The starting design is a helical minibinder that lays its first two helices against a bacterial ferredoxin, mostly over loops.

Target: MAYIITRLCIDCVDTACVSVCPVDCIYEYVGSNREHFPNQLYIHPDECIDCGACEPECPWQAIFEESAVPEIFKSDIALNYEIREHSGEFQVKKHEQKPKPTPEQVEANKRKWGYTG

Starting binder: SSKMKAIVKLTKELAKYFSRKDLKKFVKFLKELDPEDIEEVKELFKKYRPDPETLQEIIKEFVERSRS

Structure prediction before any mutation:
Amino acid sequence: MAYIITRLCIDCVDTACVSVCPVDCIYEYVGSNREHFPNQLYIHPDECIDCGACEPECPWQAIFEESAVPEIFKSDIALNYEIREHSGEFQVKKHEQKPKPTPEQVEANKRKWGYTG
Amino acid sequence: SSKMKAIVKLTKELAKYFSRKDLKKFVKFLKELDPEDIEEVKELFKKYRPDPETLQEIIKEFVERSRS
């Protein structure tokens, strides 16, 4: 089991999760297939130690324990697992301090993806 | 949370010495401890530098203590 970054992160990359990951297993995609690997972060499932520290740090609430991933986002589990087959196209993400979203921006992002949670 | 901060601090230190496989086993039980016990585990590690099996038993003893 691992933690999963869902599509709620797409174009909302904050990187607070990176700052708390004790094993640096949170990656960005740097390859050419950007239609398949959108602009979000990815947790390497074999490197994740299931500590859970990243989940509460995401201001976009985009991170879930694998078994808690909302049904509408279930395909994001497989997408995060694909990093194992594409390791040369990903690199460990560096933390970048960013302004935090407002609650209204977070809710609007959830509505964009049809998520009510 | 103060628990998660304590786990992250301890795990970053342990990552210098232990495999991810061992770290995953430790974290499973560290999540059951309060921050004060996690700090005590950290001090015991610094003092005794136990191997993975011994450290795991130490952490389990703290879990058993917290349940009683």

On the binder's first helix, M4 rests on target C51, G52 and A53, while T11 and K12 meet target P22. On its second, R20 hydrogen-bonds to the backbone of target V23 and E47. Binder L23, K24, V27 and K31 line target I49, D50 and C51, with K24 forming a salt bridge to D50 and K31 bonding to its backbone.

Every structure and change in binding here is computed, not measured. Each mutant is built from the best design so far and compared with it.

Q: I'm curious: does K12->R + A15->G + L23->R + K31->D leave the target bound more firmly?

A: No, far less firmly, in a prediction with no reliable pose. Binder L23 had covered hydrophobic target I49 and now carries a charge, while D31 would put an acid beside target D50. Either could hurt, as could helix-loosening glycine.

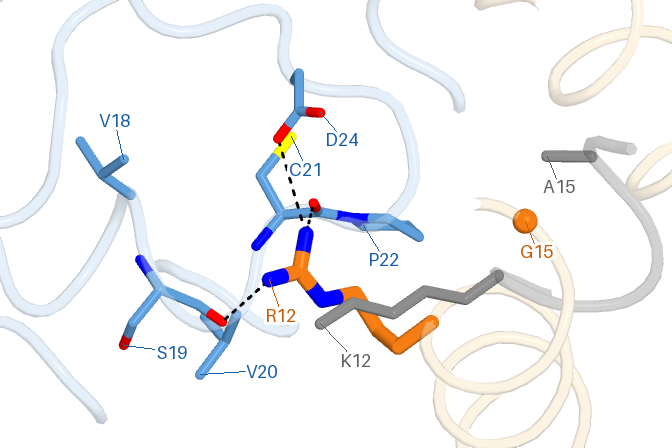
K12->R and A15->G near target S19, P22 and D24, with old side chains gray, new ones orange and target residues blue. Each close-up shows one of several predicted models, with close polar atoms joined by dashes; some don't hold up in repeat predictions, and the text doesn't count them.

Q: Does A15->R reduce the binder's affinity?

A: No, predicted affinity increases. Alanine only grazed target P22. Arginine bonds to that residue's backbone, lies against P22 and V23, and forms a salt bridge with target D24, so its length and charge both seem useful. We carry it forward.

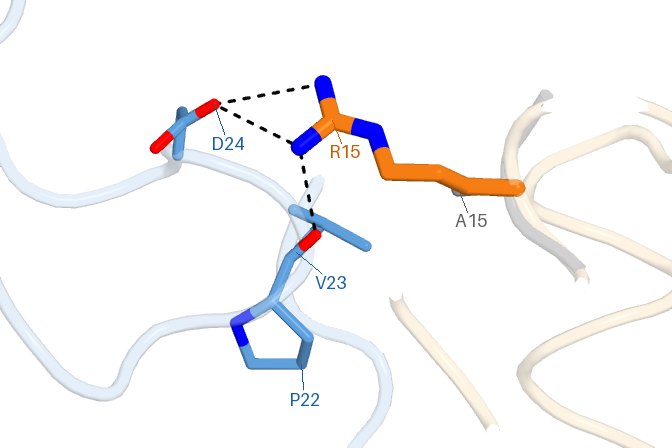
A15->R beside target P22, V23 and D24.

Q: What's the binding verdict on V27->I + K31->L?

A: Unfavorable: much weaker predicted binding, with no trustworthy placement. Leucine cannot make binder K31's hydrogen bond to the target D50 backbone, and isoleucine may crowd target I49 and C51, where valine sat.

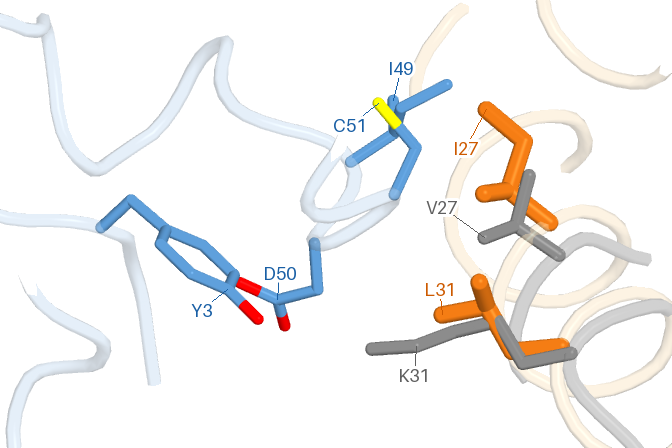
V27->I and K31->L near target I49, D50 and C51, overlaid on the earlier pose.

Q: Would you expect I7->L to hold the target more firmly?

A: No, the predicted hold is about the same. Both side chains merely brush target C51, so rearranging their carbons probably matters little. We keep I7.

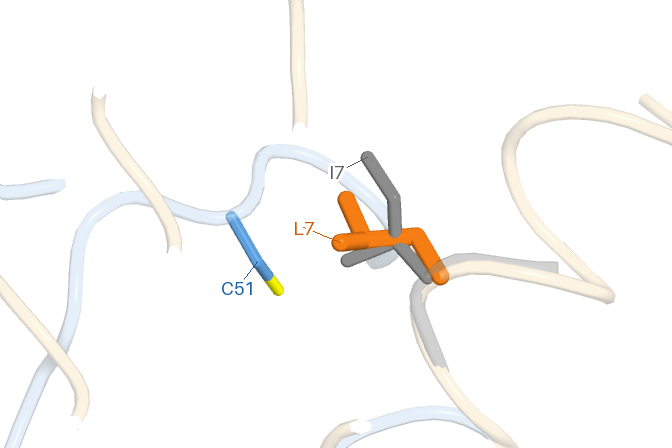
I7->L beside target C51.

Q: Does T11->Y + R15->I + K24->W + V27->K lower affinity?

A: Yes, predicted affinity falls sharply, and the pose is uncertain. The binder gives up the side chains that paired with target D24 and D50, adds bulk by target P22 and puts charge by target I49. We cannot separate these effects.

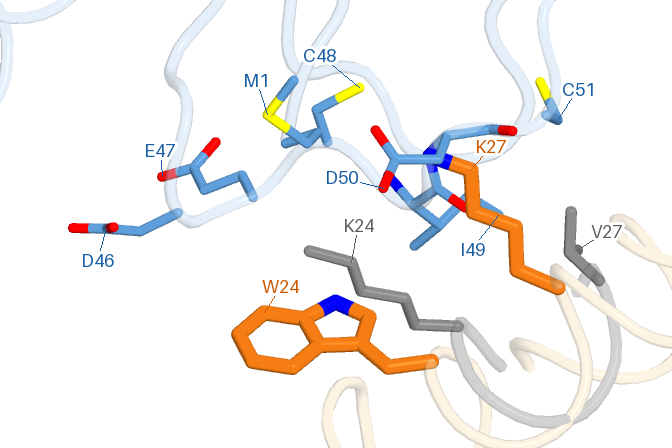
V27->K and K24->W near target I49, D50 and C51, overlaid on the earlier pose.

Q: What's the verdict on L23->Y?

A: Unfavorable: binding is predicted to be far weaker, with no dependable pose. Binder L23 nestled against target I49, and a rigid ring with a polar tip probably fits that spot poorly.

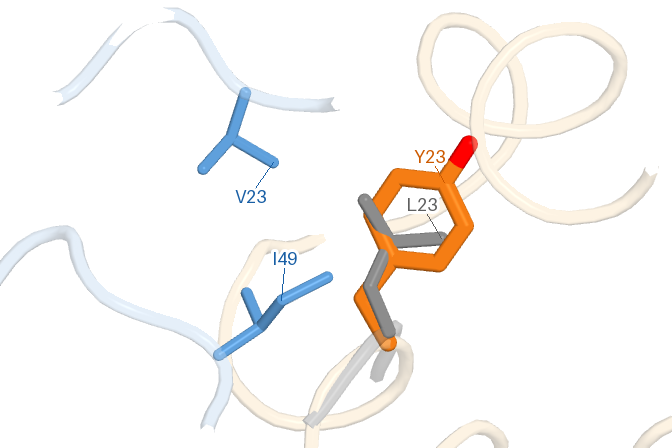
L23->Y near target V23 and I49.

Q: What do you think: does K12->R + R20->F tighten the hold?

A: Yes, the modelled hold is firmer. Binder R12 keeps the contact with target P22 and adds a hydrogen bond to the target S19 backbone. F20 trades arginine's backbone bonds for a nonpolar face against target V23 and E47, and binder T11 now reaches target I49. Either mutation may be responsible, and both stay.

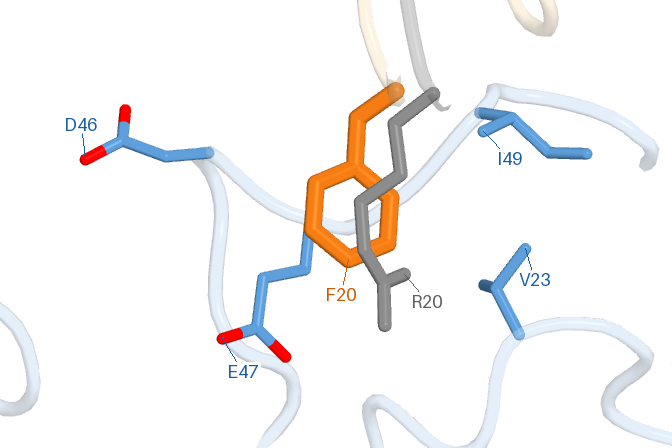
R20->F beside target V23, E47 and I49.

Q: Does M4->H + K9->A + D22->E + F29->Y weaken binding?

A: No, predicted binding strengthens. Binder H4 retains target G52 and A53 and exchanges C51 for P56, a plausible partner for a flat ring. The other mutated positions make no lasting target contact, but could act through the fold. We keep all four.

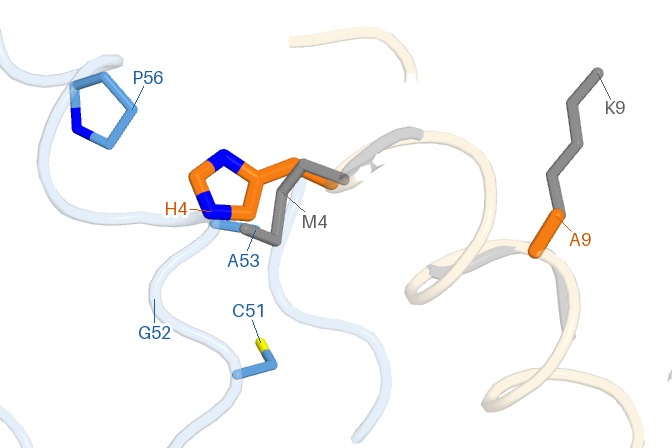
M4->H and K9->A, with target C51, G52, A53 and P56.

Q: How does H4->M + I7->L + F20->I + T54->E fare?

A: Unfavorably: much weaker predicted binding. Binder M4 holds only target A53, losing G52 and P56. I20 adds target I49 to its neighbors, but binder T11 loses it. E54 makes no steady contact, and I7->L was neutral earlier, so the lost rings are the likelier causes.

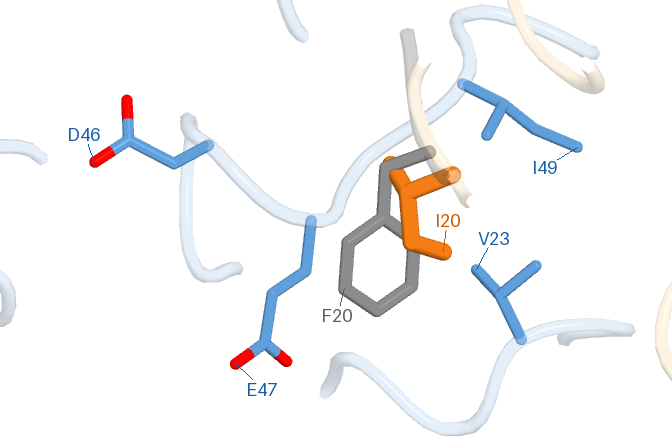
F20->I beside target V23, E47 and I49.

Q: I wonder, does V8->H + R15->D + L23->F + V27->H give a firmer grip?

A: No, the predicted grip is far looser and the placement unreliable. Aspartate at binder position 15 would face its like charge on target D24. Rings also replace compact side chains against target P22, I49 and C51, possibly crowding them.

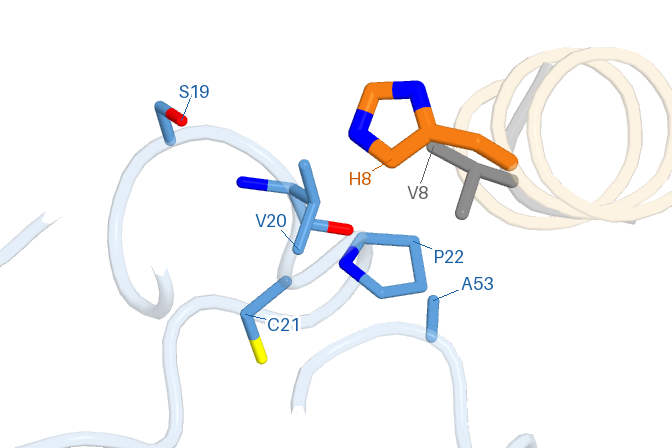
V8->H near target C21, P22 and A53, overlaid on the earlier pose.

Q: Does K24->E reduce affinity?

A: Yes, predicted affinity drops steeply, and no convincing pose emerges. In the best design so far, K24 bonds to the target M1 backbone and lies along target I49 and D50. Glutamate cannot donate that bond and probably repels D50.

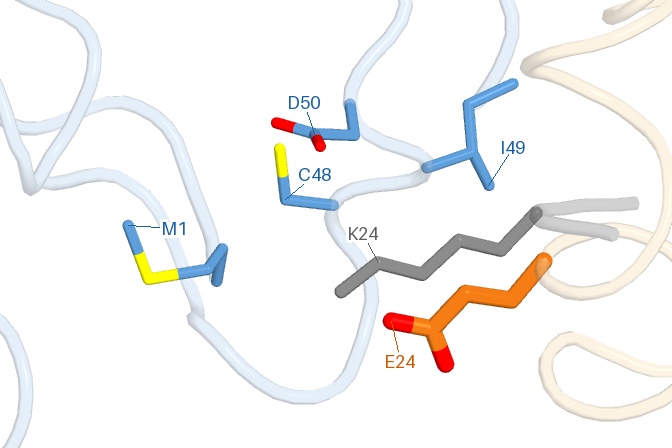
K24->E near target M1, I49 and D50, overlaid on the earlier pose.

Q: What's the binding verdict on K31->E?

A: Unfavorable: weaker predicted binding. Lysine's hydrogen bond to the target D50 backbone disappears, and glutamate just skims target D50 and C51. This acidic edge seems to prefer a positively charged donor.

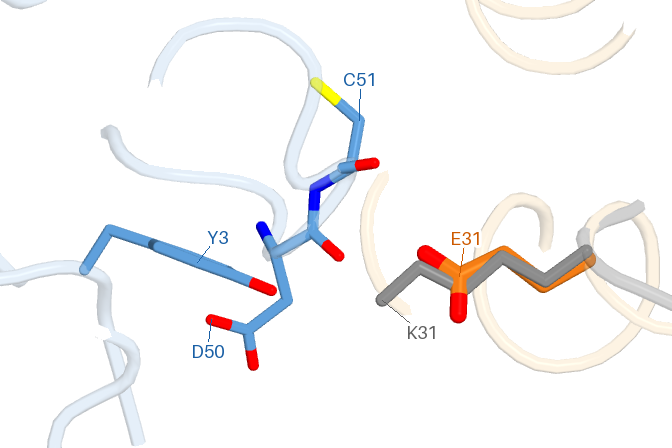
K31->E beside target D50 and C51.

Q: Do you suppose V8->A + K24->A holds the target more firmly?

A: No, far less firmly in the prediction, which leaves the pose unsettled. Alanine is probably too short to replace binder V8 against target P22, or K24 against target M1, I49 and D50. Either loss could matter.

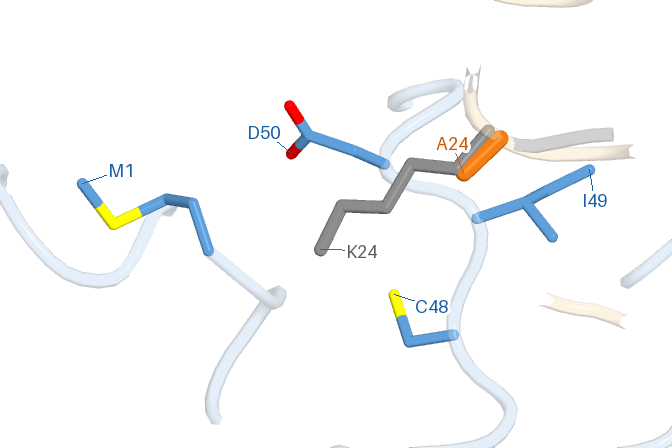
K24->A near target M1, I49 and D50.

Q: Does I7->E cost affinity?

A: Yes, predicted affinity decreases. The residue still only grazes target C51, but binder H4 loses target P56 and binder T11 loses target I49. A new backbone hydrogen bond from binder S1 to target E57 does not compensate. Charge here may disturb how the helix sits.

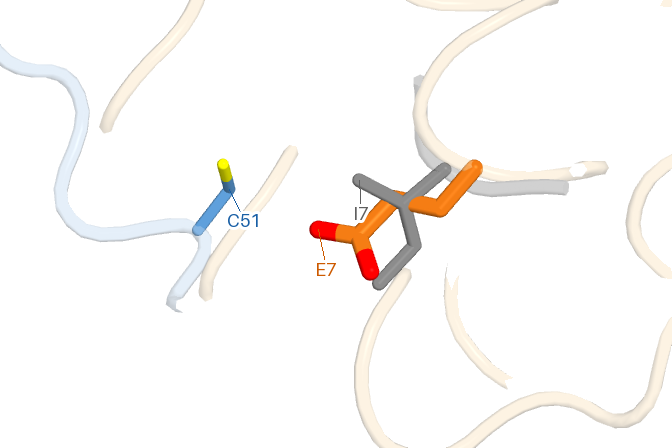
I7->E beside target C51.

Q: What's the verdict on R12->K + F20->E + L23->F + V27->L?

A: Unfavorable: far weaker predicted binding, in a shifted pose. Binder K12 and E20 make no steady contact, F23 and L27 move from target I49 toward V23, and H4 leaves target G52, A53 and P56 for C51. Added bulk, or an acid near target E47, may displace the binder.

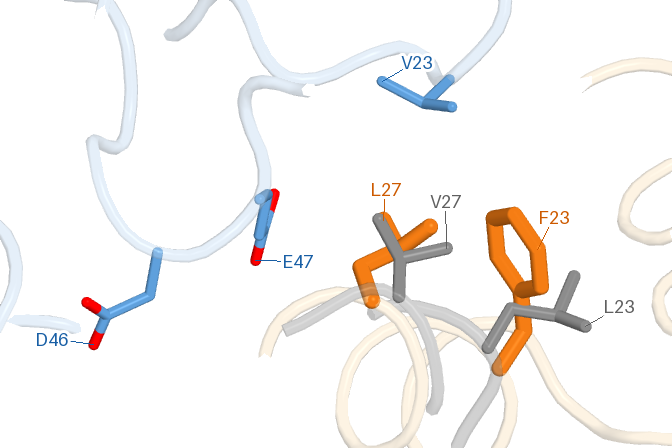
V27->L and L23->F near target V23 and E47, with the earlier binder overlaid on the mutant's pose.

Q: I'd like your view: does T11->Y make for a firmer hold?

A: No, the predicted hold is much weaker, with no credible pose. Binder T11 sits against both target P22 and I49, where there is probably too little room for tyrosine.

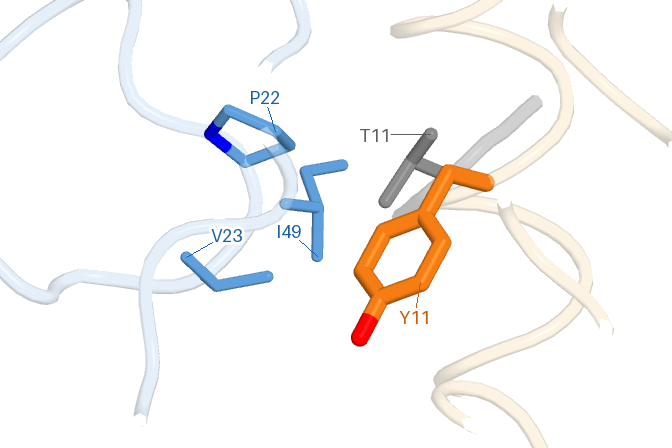
T11->Y near target P22, V23 and I49.

Q: Does K3->Q + F20->R + K21->R + S66->R diminish affinity?

A: Yes, predicted affinity declines. Binder R20 regains a bond to the target V23 backbone, but neither it nor R15 now rests against V23. The other mutated residues make no steady contact. This suggests that covering V23 is worth more than the bond, though it does not isolate the cause.

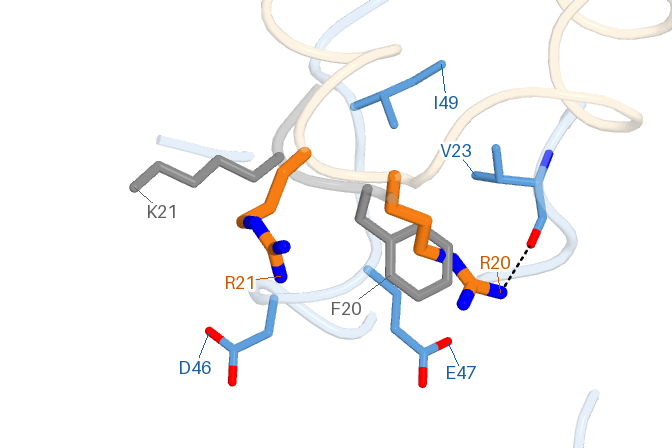
F20->R and K21->R, with target V23, E47 and I49.

Q: Where does T11->I + R15->Q + L23->I + K31->R leave binding?

A: Much weaker, according to the prediction. Binder Q15 keeps the backbone bond to target P22 but loses V23 and the D24 salt bridge. I23 scarcely reaches target I49, and binder K24 slips off target D50. These losses may outweigh I11's preserved contacts and R31's added salt bridge to target E65.

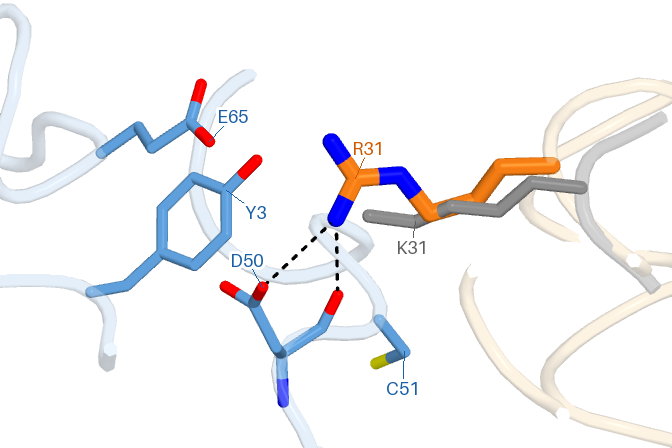
K31->R beside target D50, C51 and E65.

Q: Would you say R15->Y + K24->V binds the target more firmly?

A: No, far less firmly, and in a different predicted pose. Binder Y15 lands on target I49 and C51, leaving P22, V23 and D24, while V24 has no lasting contact. The two positive side chains probably helped orient the binder.

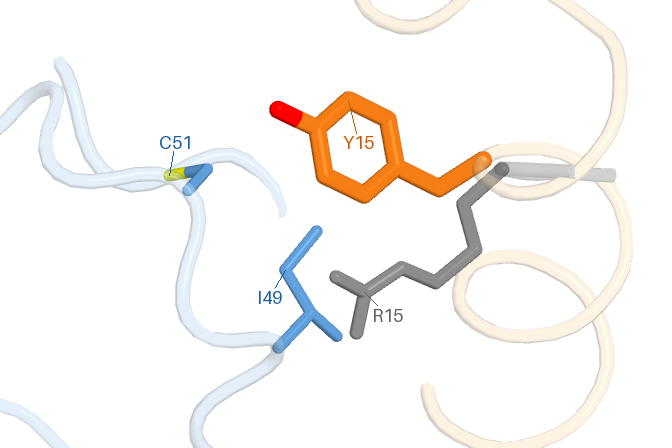
R15->Y beside target I49 and C51, with the earlier binder overlaid on the mutant's pose.

The best design overall carries M4->H + K9->A + K12->R + A15->R + R20->F + D22->E + F29->Y. It is predicted to bind far better than the start, with a confidently modelled interface.

Final binder: SSKHKAIVALTRELRKYFSFKELKKFVKYLKELDPEDIEEVKELFKKYRPDPETLQEIIKEFVERSRS

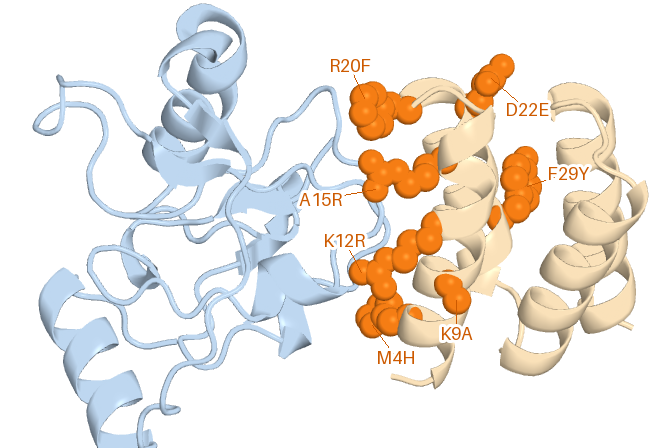
The final complex, target pale blue and binder pale orange, with side chains changed from the start as orange spheres.

The predictions favor a compact, mostly nonpolar center on the binder: V8 and T11 against target P22, and T11, L23 and V27 around target I49. Around it they favor long, positive side chains, with R15 reaching target D24 and the P22 backbone, K24 beside target M1 and D50, and K31 bonding to the D50 backbone. Binder R12 at target S19, F20 over target V23 and E47, and H4 by target P56 also appear helpful, though each arrived with other mutations.

They disfavor tyrosine at binder positions 11 and 23 and glutamate at 7, 24 and 31, each tested alone. Every mutant that replaces R15, K24 or V27 is also predicted to bind much more weakly, so those are best left in place.